# Designing a minibinder against Stenotrophomonas NADH:ubiquinone oxidoreductase

The target is a Stenotrophomonas NADH:ubiquinone oxidoreductase, possibly just one domain of it.

Target sequence: MKPLLVLALLAGIGILPTTDASAQTTPLVCQENFARSEAYLTCRVNSVEVVAGRCQMQIPCQRNNGATYLNHGSYDVARLQNLCNRDGMLVYGCPPRP

Its site combines helical residues between Leu28 and Thr42, strand residues such as Gln62, and loop residues including Cys43, Arg44, Asn64, Asn65 and Arg97. A 64-residue minibinder faces it with two helices.

Starting binder: GDGGDDDDAAEYLARDIAYMKRKYRYLKRELASSGKSEEERRLLRFQIEYMRKAMKEYLRRQQQ

Computed backbone of the complex, before any changes:
């Protein structure tokens, strides 16, 4: 009972305060942009919060050896899609593997 | 010597593929469940389609 979508944090249909600030970035938008990344193939999202206009996320990723590495980070929503998983650690730009 | 970089890479690839397949099945089960909002269903459909396309491309690159 621990879905990757953890949309329970969003309460989904709960009415978020519809202020100008909250309309710009939401936890769903954070998840959507991360789901455009190469990292999404081998990572999950445990939690998402919007803090100071940034996506604060916990993203466990599979390492090459099969273990899990938990990434704790604050991400610019527009750059989430540029994340890649390199041995469990999230990096920007998806550098070629060696 | 040390398990060779190529042998380790093949095992890493197999683990990644297994992870992606499990995640793909999970997402499909989530989409099939009831109680999802339309926004949640839209995200799940996007995620499922992305996983499908990206897994195929990943495998294609490994066969070159």
């Amino acid at each position: 009972m621990k879905p990757l979508l953890v949309l329970a944090l969003l309460a989904g249909i709960g009415i978020l305060p519809t202020t100008d600030a909250s309309a710009q970035t939401t936890p769903l938008v954070c998840q959507e942009n991360f789901a455009r990344s190469e990292a999404y193939l081998t990572c999950r999202v445990n939690s998402v919060e919007v803090v100071a206009g940034r996506c604060q996320m916990q993203i466990p990723c599979q390492r090459n050896n099969g273990a899990t590495y938990l990434n704790h980070g604050s991400y610019d929503v527009a750059r989430l899609q540029n994340l890649c998983n390199r041995d469990g650690m999230l990096v920007y730009g998806c550098p070629p593997r060696p | 010597g040390d398990g060779g970089d190529d042998d380790d890479a093949a095992e890493y690839l197999a683990r990644d593929i297994a992870y992606m397949k499990r995640k793909y099945r999970y997402l499909k089960r989530e989409l099939a469940s009831s109680g999802k909002s339309e926004e949640e269903r839209r995200l799940l459909r996007f995620q499922i389609e992305y996983m499908r396309k990206a897994m195929k491309e990943y495998l294609r690159r490994q066969q070159q």

Every structure and binding outcome here is computed, and none is measured. Each round makes replacements in the parent, the best binder so far.

## Round 1

Problem: In the binder's second helix, Leu43 packs against target Glu32. What does p.Leu43Met do?

Solution: Predicted affinity falls sharply, and the binder cannot be placed reliably. Methionine is also hydrophobic, so leucine's branched shape may matter.

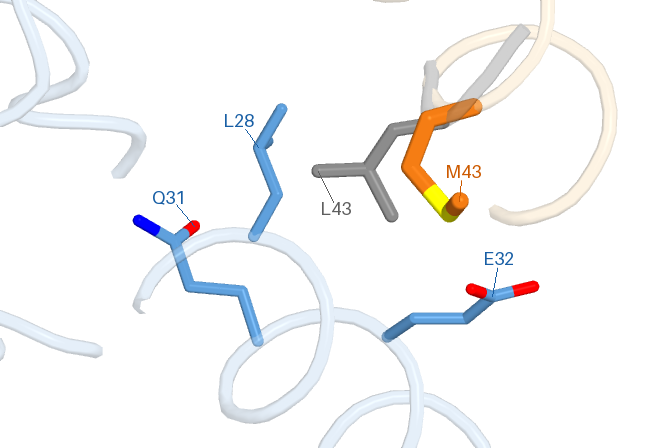
Overlaid on the parent's pose, p.Leu43Met appears near target Leu28, Gln31 and Glu32, with the old side chain gray, the new one orange and the target blue. Only one of the repeated predictions is pictured each time, with dashes for its possible hydrogen bonds; the text follows the consensus of the predictions, so the two can differ.

## Round 2

Problem: Can p.Leu43Lys turn that contact with target Glu32 into a salt bridge?

Solution: The replacement is predicted to be severely damaging, with no dependable complex. Opposite charge apparently cannot substitute for leucine's packing.

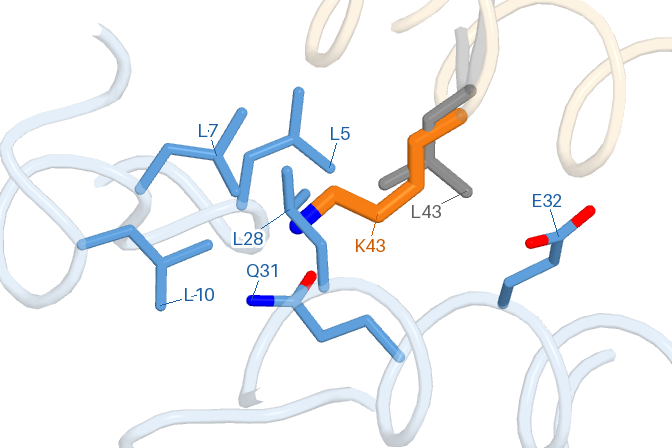
Overlaid on the parent's pose, p.Leu43Lys appears with target Leu28, Gln31 and Glu32.

## Round 3

Problem: First-helix Tyr19 rests on target Leu41, Thr42, Cys43 and Gln62, while the binder's loop residue Ser37 has no steady partner. What follows from p.Tyr19Asn with p.Ser37Trp?

Solution: Predicted affinity decreases greatly, and the pose becomes uncertain. Losing the broad ring is a plausible cause, although the tryptophan may contribute.

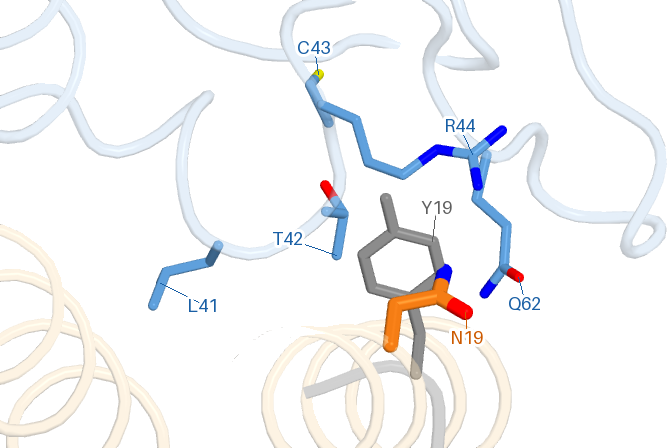
Overlaid on the parent's pose, p.Tyr19Asn appears with target Leu41 through Arg44 and Gln62.

## Round 4

Problem: Second-helix Met51 lies against target Tyr40 and Leu41. How does p.Met51Tyr fare?

Solution: It is computed to be highly unfavorable, leaving no trustworthy pose. A rigid ring may not fit where flexible methionine does.

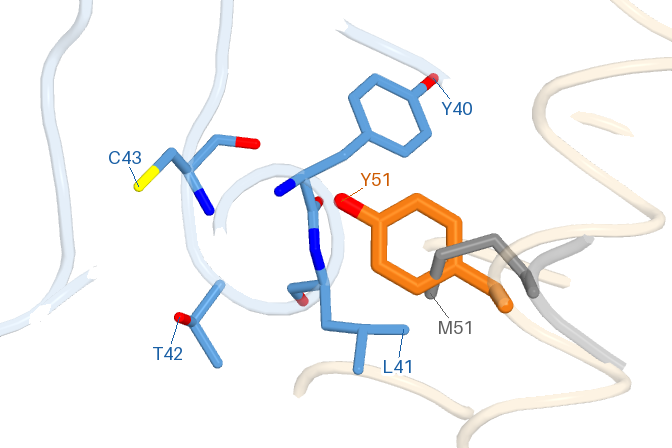
Overlaid on the parent's pose, p.Met51Tyr appears with target Tyr40 and Leu41.

## Round 5

Problem: First-helix Asp16 touches target Thr42 and forms a salt bridge with target Arg97; second-helix Glu39 touches target Leu28. What happens with p.Asp16Glu and p.Glu39Gln?

Solution: Predicted affinity falls steeply, and placement is unreliable. A longer acid might misalign the salt bridge, but the two effects cannot be separated.

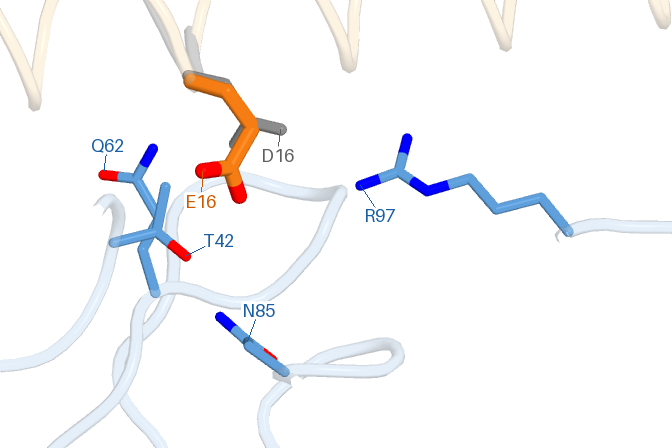
Overlaid on the parent's pose, p.Asp16Glu appears with target Thr42 and Arg97.

## Round 6

Problem: Binder Tyr19 covers target Leu41 through Cys43 and Gln62, while first-helix Tyr26 makes no lasting contact. What do p.Tyr19Phe and p.Tyr26Arg do together?

Solution: Predicted affinity decreases. Phe19 keeps the packing, but Arg26 brings positive charge close to target Arg44. Repulsion may be responsible, as may the missing hydroxyl at position 19.

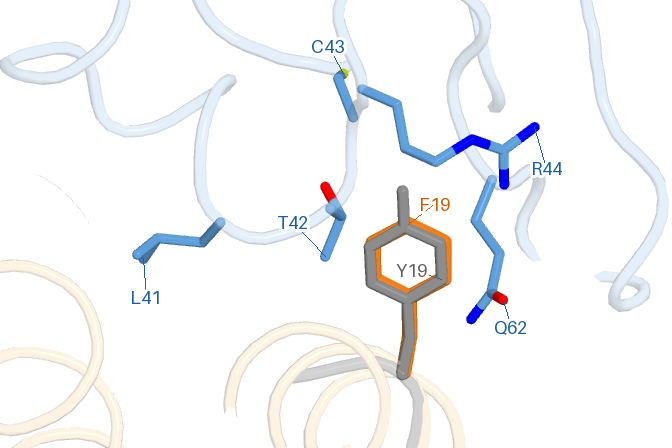
The replacement p.Tyr19Phe appears with target Leu41 through Arg44 and Gln62.

## Round 7

Problem: How does p.Leu43Ile, a swap between isomers, affect the binder where it meets target Glu32?

Solution: It is predicted to be very damaging. Ile43 touches target Leu28 instead, and binder Tyr50 loses its packing against target Arg36 and Ser37. Branching nearer the backbone probably disturbs how the helix sits.

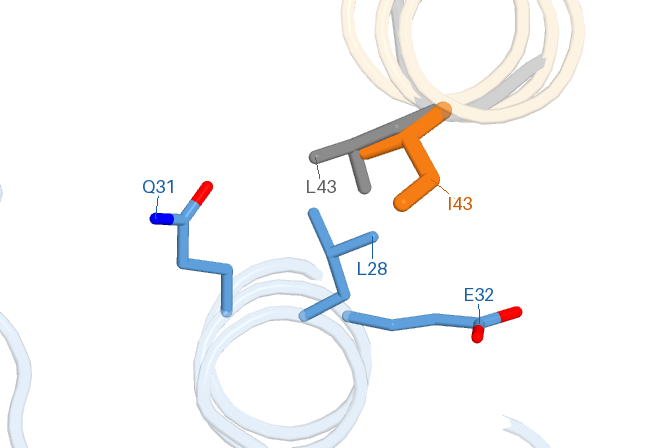
The replacement p.Leu43Ile appears with target Leu28, Gln31 and Glu32.

## Round 8

Problem: Second-helix Ala54 nestles against target Leu41. What comes of p.Ala54Glu?

Solution: Predicted affinity falls a long way, and no convincing complex emerges. A larger, charged side chain likely suits this hydrophobic contact poorly.

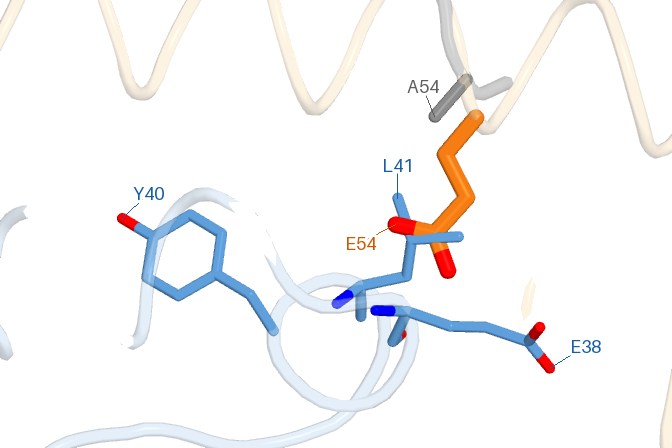
Overlaid on the parent's pose, p.Ala54Glu appears with target Glu38, Tyr40 and Leu41.

## Round 9

Problem: First-helix Lys23 packs on target Tyr40 and hydrogen-bonds to the backbone of target Tyr40 and Cys43. What is the effect of p.Lys23Gln?

Solution: The change is computed to be strongly unfavorable, with the pose in doubt. Glutamine can donate hydrogen bonds, but may lack the reach and charge to engage both backbone carbonyls.

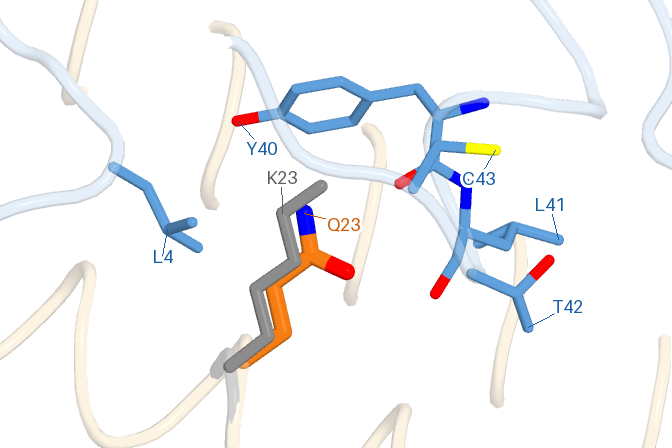
Overlaid on the parent's pose, p.Lys23Gln appears with target Tyr40 through Cys43.

## Round 10

Problem: Binder Ser37 has no regular contact, and binder Leu43 meets target Glu32. How do p.Ser37Met and p.Leu43Trp perform?

Solution: Predicted affinity decreases drastically, and the binder finds no settled position. Tryptophan may fit leucine's space badly, though the loop replacement is not isolated.

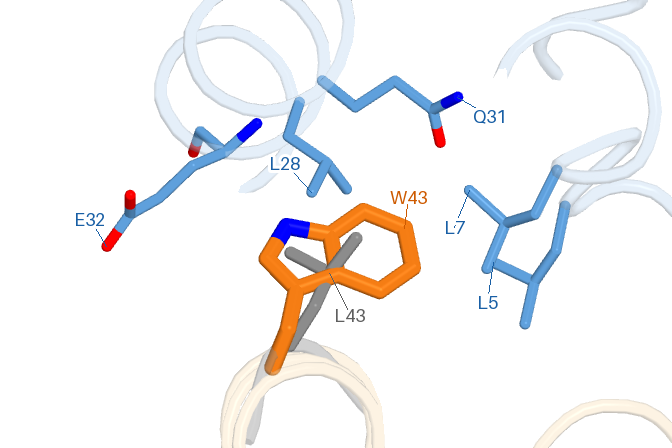
Overlaid on the parent's pose, p.Leu43Trp appears with target Leu28, Gln31 and Glu32.

## Round 11

Problem: First-helix Arg15 packs on target Asn65, makes a backbone hydrogen bond with target Gln62, and bonds to the backbone of target Asn64. What does p.Arg15His bring?

Solution: Predicted affinity rises sharply, and this design becomes the parent. His15 keeps the same contacts, so they do not explain the gain. Perhaps a compact, less flexible side chain settles more easily against the loop.

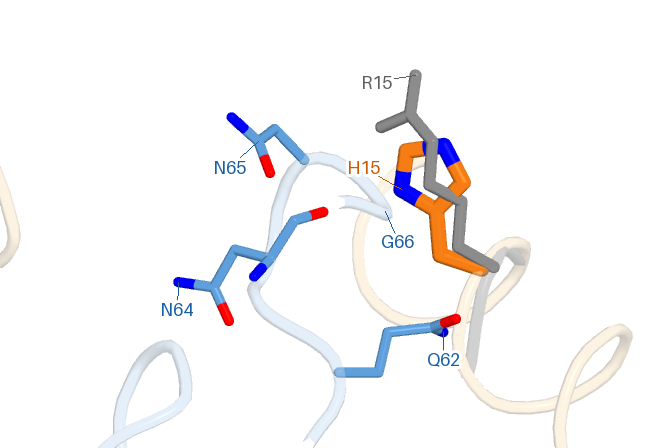
The replacement p.Arg15His appears with target Gln62, Asn64, Asn65 and Gly66.

## Round 12

Problem: In this parent, first-helix Tyr12 leans on target Asn64 and Arg97. How does p.Tyr12Gln compare?

Solution: It is computed to be unfavorable. Gln12 packs against and hydrogen-bonds to target Asn64, but no longer touches target Arg97. Here the new bond seemingly does not repay the lost ring.

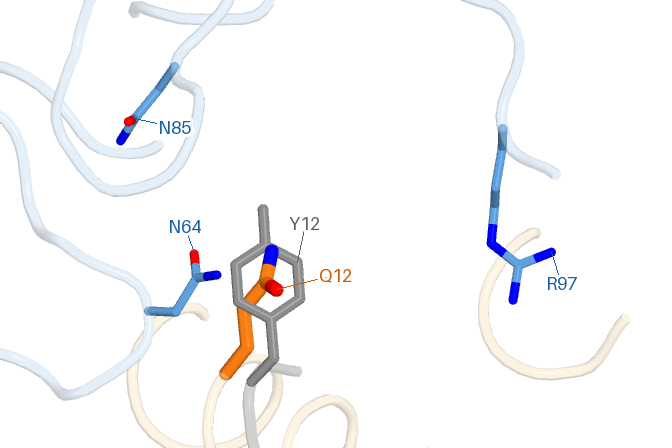
The replacement p.Tyr12Gln appears with target Asn64, Asn85 and Arg97.

## Round 13

Problem: Binder Tyr19 still covers target Leu41 through Cys43 and Gln62, and now also hydrogen-bonds to the backbone of target Cys43. What does p.Tyr19Ser do?

Solution: Predicted affinity falls heavily, with no credible pose. Serine offers a hydroxyl, but probably cannot supply the ring's reach or surface.

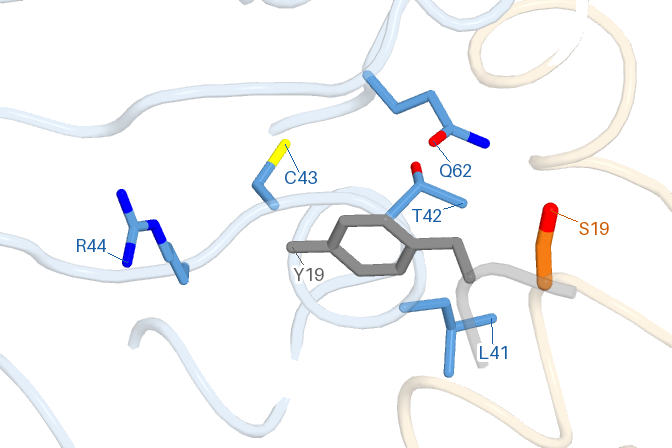
Overlaid on the parent's pose, p.Tyr19Ser appears with target Leu41 through Arg44 and Gln62.

## Round 14

Problem: Second-helix Tyr50 packs on target Ala35, Ser37, Tyr40 and Leu41, and hydrogen-bonds to that serine's backbone. What results from p.Tyr50Asn?

Solution: It is predicted to be deeply damaging. The binder shifts, and Asn50 touches only target Arg36. Binder Phe46, Met55 and Tyr58 gain contacts with target Glu32, Leu41 and Arg97, respectively, but these apparently cannot replace an aromatic anchor.

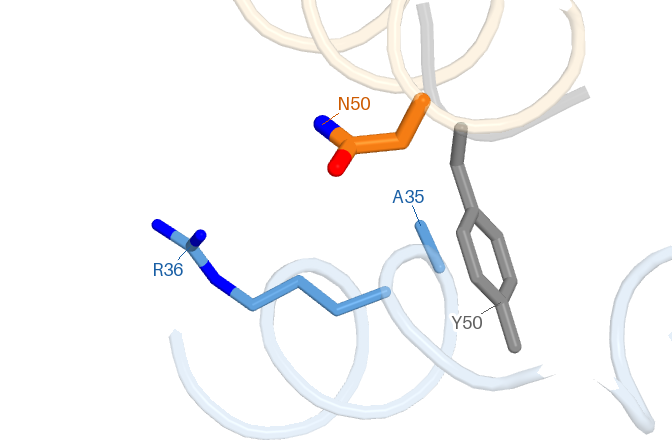
With the old binder laid onto the new pose, p.Tyr50Asn appears with target Ala35 and Arg36.

## Round 15

Problem: Binder Tyr12 touches target Asn64 and Arg97, while second-helix Met55 has no consistent partner. What happens when p.Tyr12Gln accompanies p.Met55Ile?

Solution: Predicted affinity increases, and both replacements enter the parent. Gln12 again packs against and hydrogen-bonds to target Asn64, and binder His15 gains a bond to the backbone of target Asn65. Since Gln12 alone is unfavorable in the predictions, Ile55 seems to make the difference, by itself or in combination. It has no steady target contact, so its effect is presumably indirect.

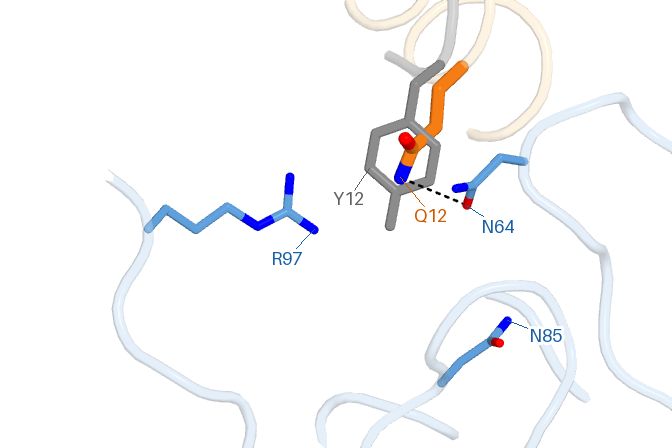
The replacement p.Tyr12Gln appears beside target Asn64, Asn85 and Arg97.

## Round 16

Problem: Binder Lys23 packs on target Tyr40 and bonds to the target backbone at Tyr40 and Cys43; binder Leu43 touches target Gln31 and Glu32. What do p.Lys23Met and p.Leu43Phe do?

Solution: The pair is computed to be very unfavorable, and the complex cannot be modelled with confidence. Methionine cannot donate lysine's hydrogen bonds, and phenylalanine alters leucine's shape; either could be responsible.

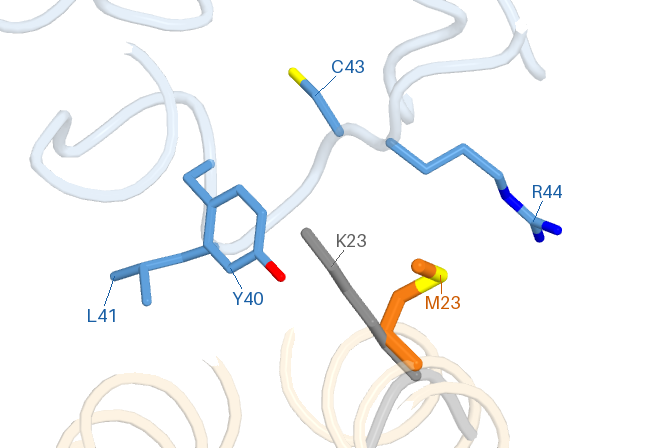
Overlaid on the parent's pose, p.Lys23Met appears with target Tyr40, Leu41, Cys43 and Arg44.

## Round 17

Problem: Binder Glu39 now only grazes target Leu28. What does p.Glu39Met do?

Solution: It is predicted to be tolerated, with essentially no change, and the parent stays. Met39 packs against target Leu28, but this contact may be too peripheral to matter.

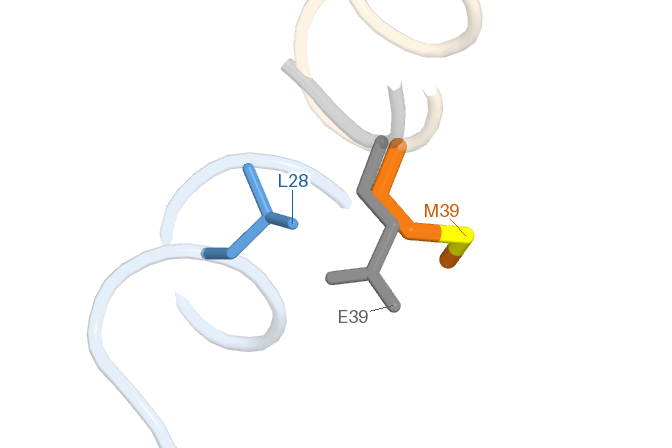
The replacement p.Glu39Met appears with target Leu28.

## What this target wants from a binder

The best design comes from round 15 and carries p.Tyr12Gln, p.Arg15His and p.Met55Ile. Its interface is confidently modelled, and its predicted affinity is far above that of the start.

Final binder: GDGGDDDDAAEQLAHDIAYMKRKYRYLKRELASSGKSEEERRLLRFQIEYMRKAIKEYLRRQQQ

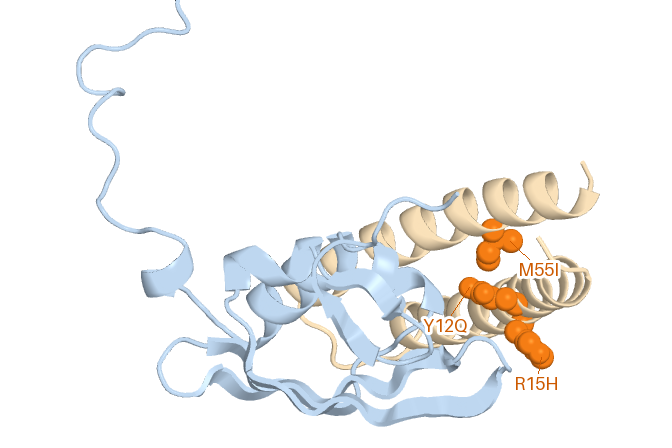
The whole final complex shows the target in pale blue, the binder in pale orange and the changed side chains as orange spheres.

The predictions favor a hydrophobic cradle around target Tyr40 and Leu41, built from binder Tyr19, Met20, Tyr50, Met51, Ala54 and Tyr58. Positions 19 and 50 appear to need large aromatic side chains, 51 a flexible nonpolar one, and 54 a small one.

Along the first helix, they favor Lys23 for hydrogen bonds to the target backbone and His15 against target Gln62 through Gly66. Gln12 is favored only in the company of Ile55. Along the second helix, they favor leucine at 43, against target Gln31 and Glu32, over every alternative tried, while position 39 accepts glutamate or methionine.

The predictions argue against small polar residues at binder positions 19 and 50, a ring at 51, an acid at 54 and loss of the charged amine at 23. More tentatively, they also discourage positive charge near target Arg44.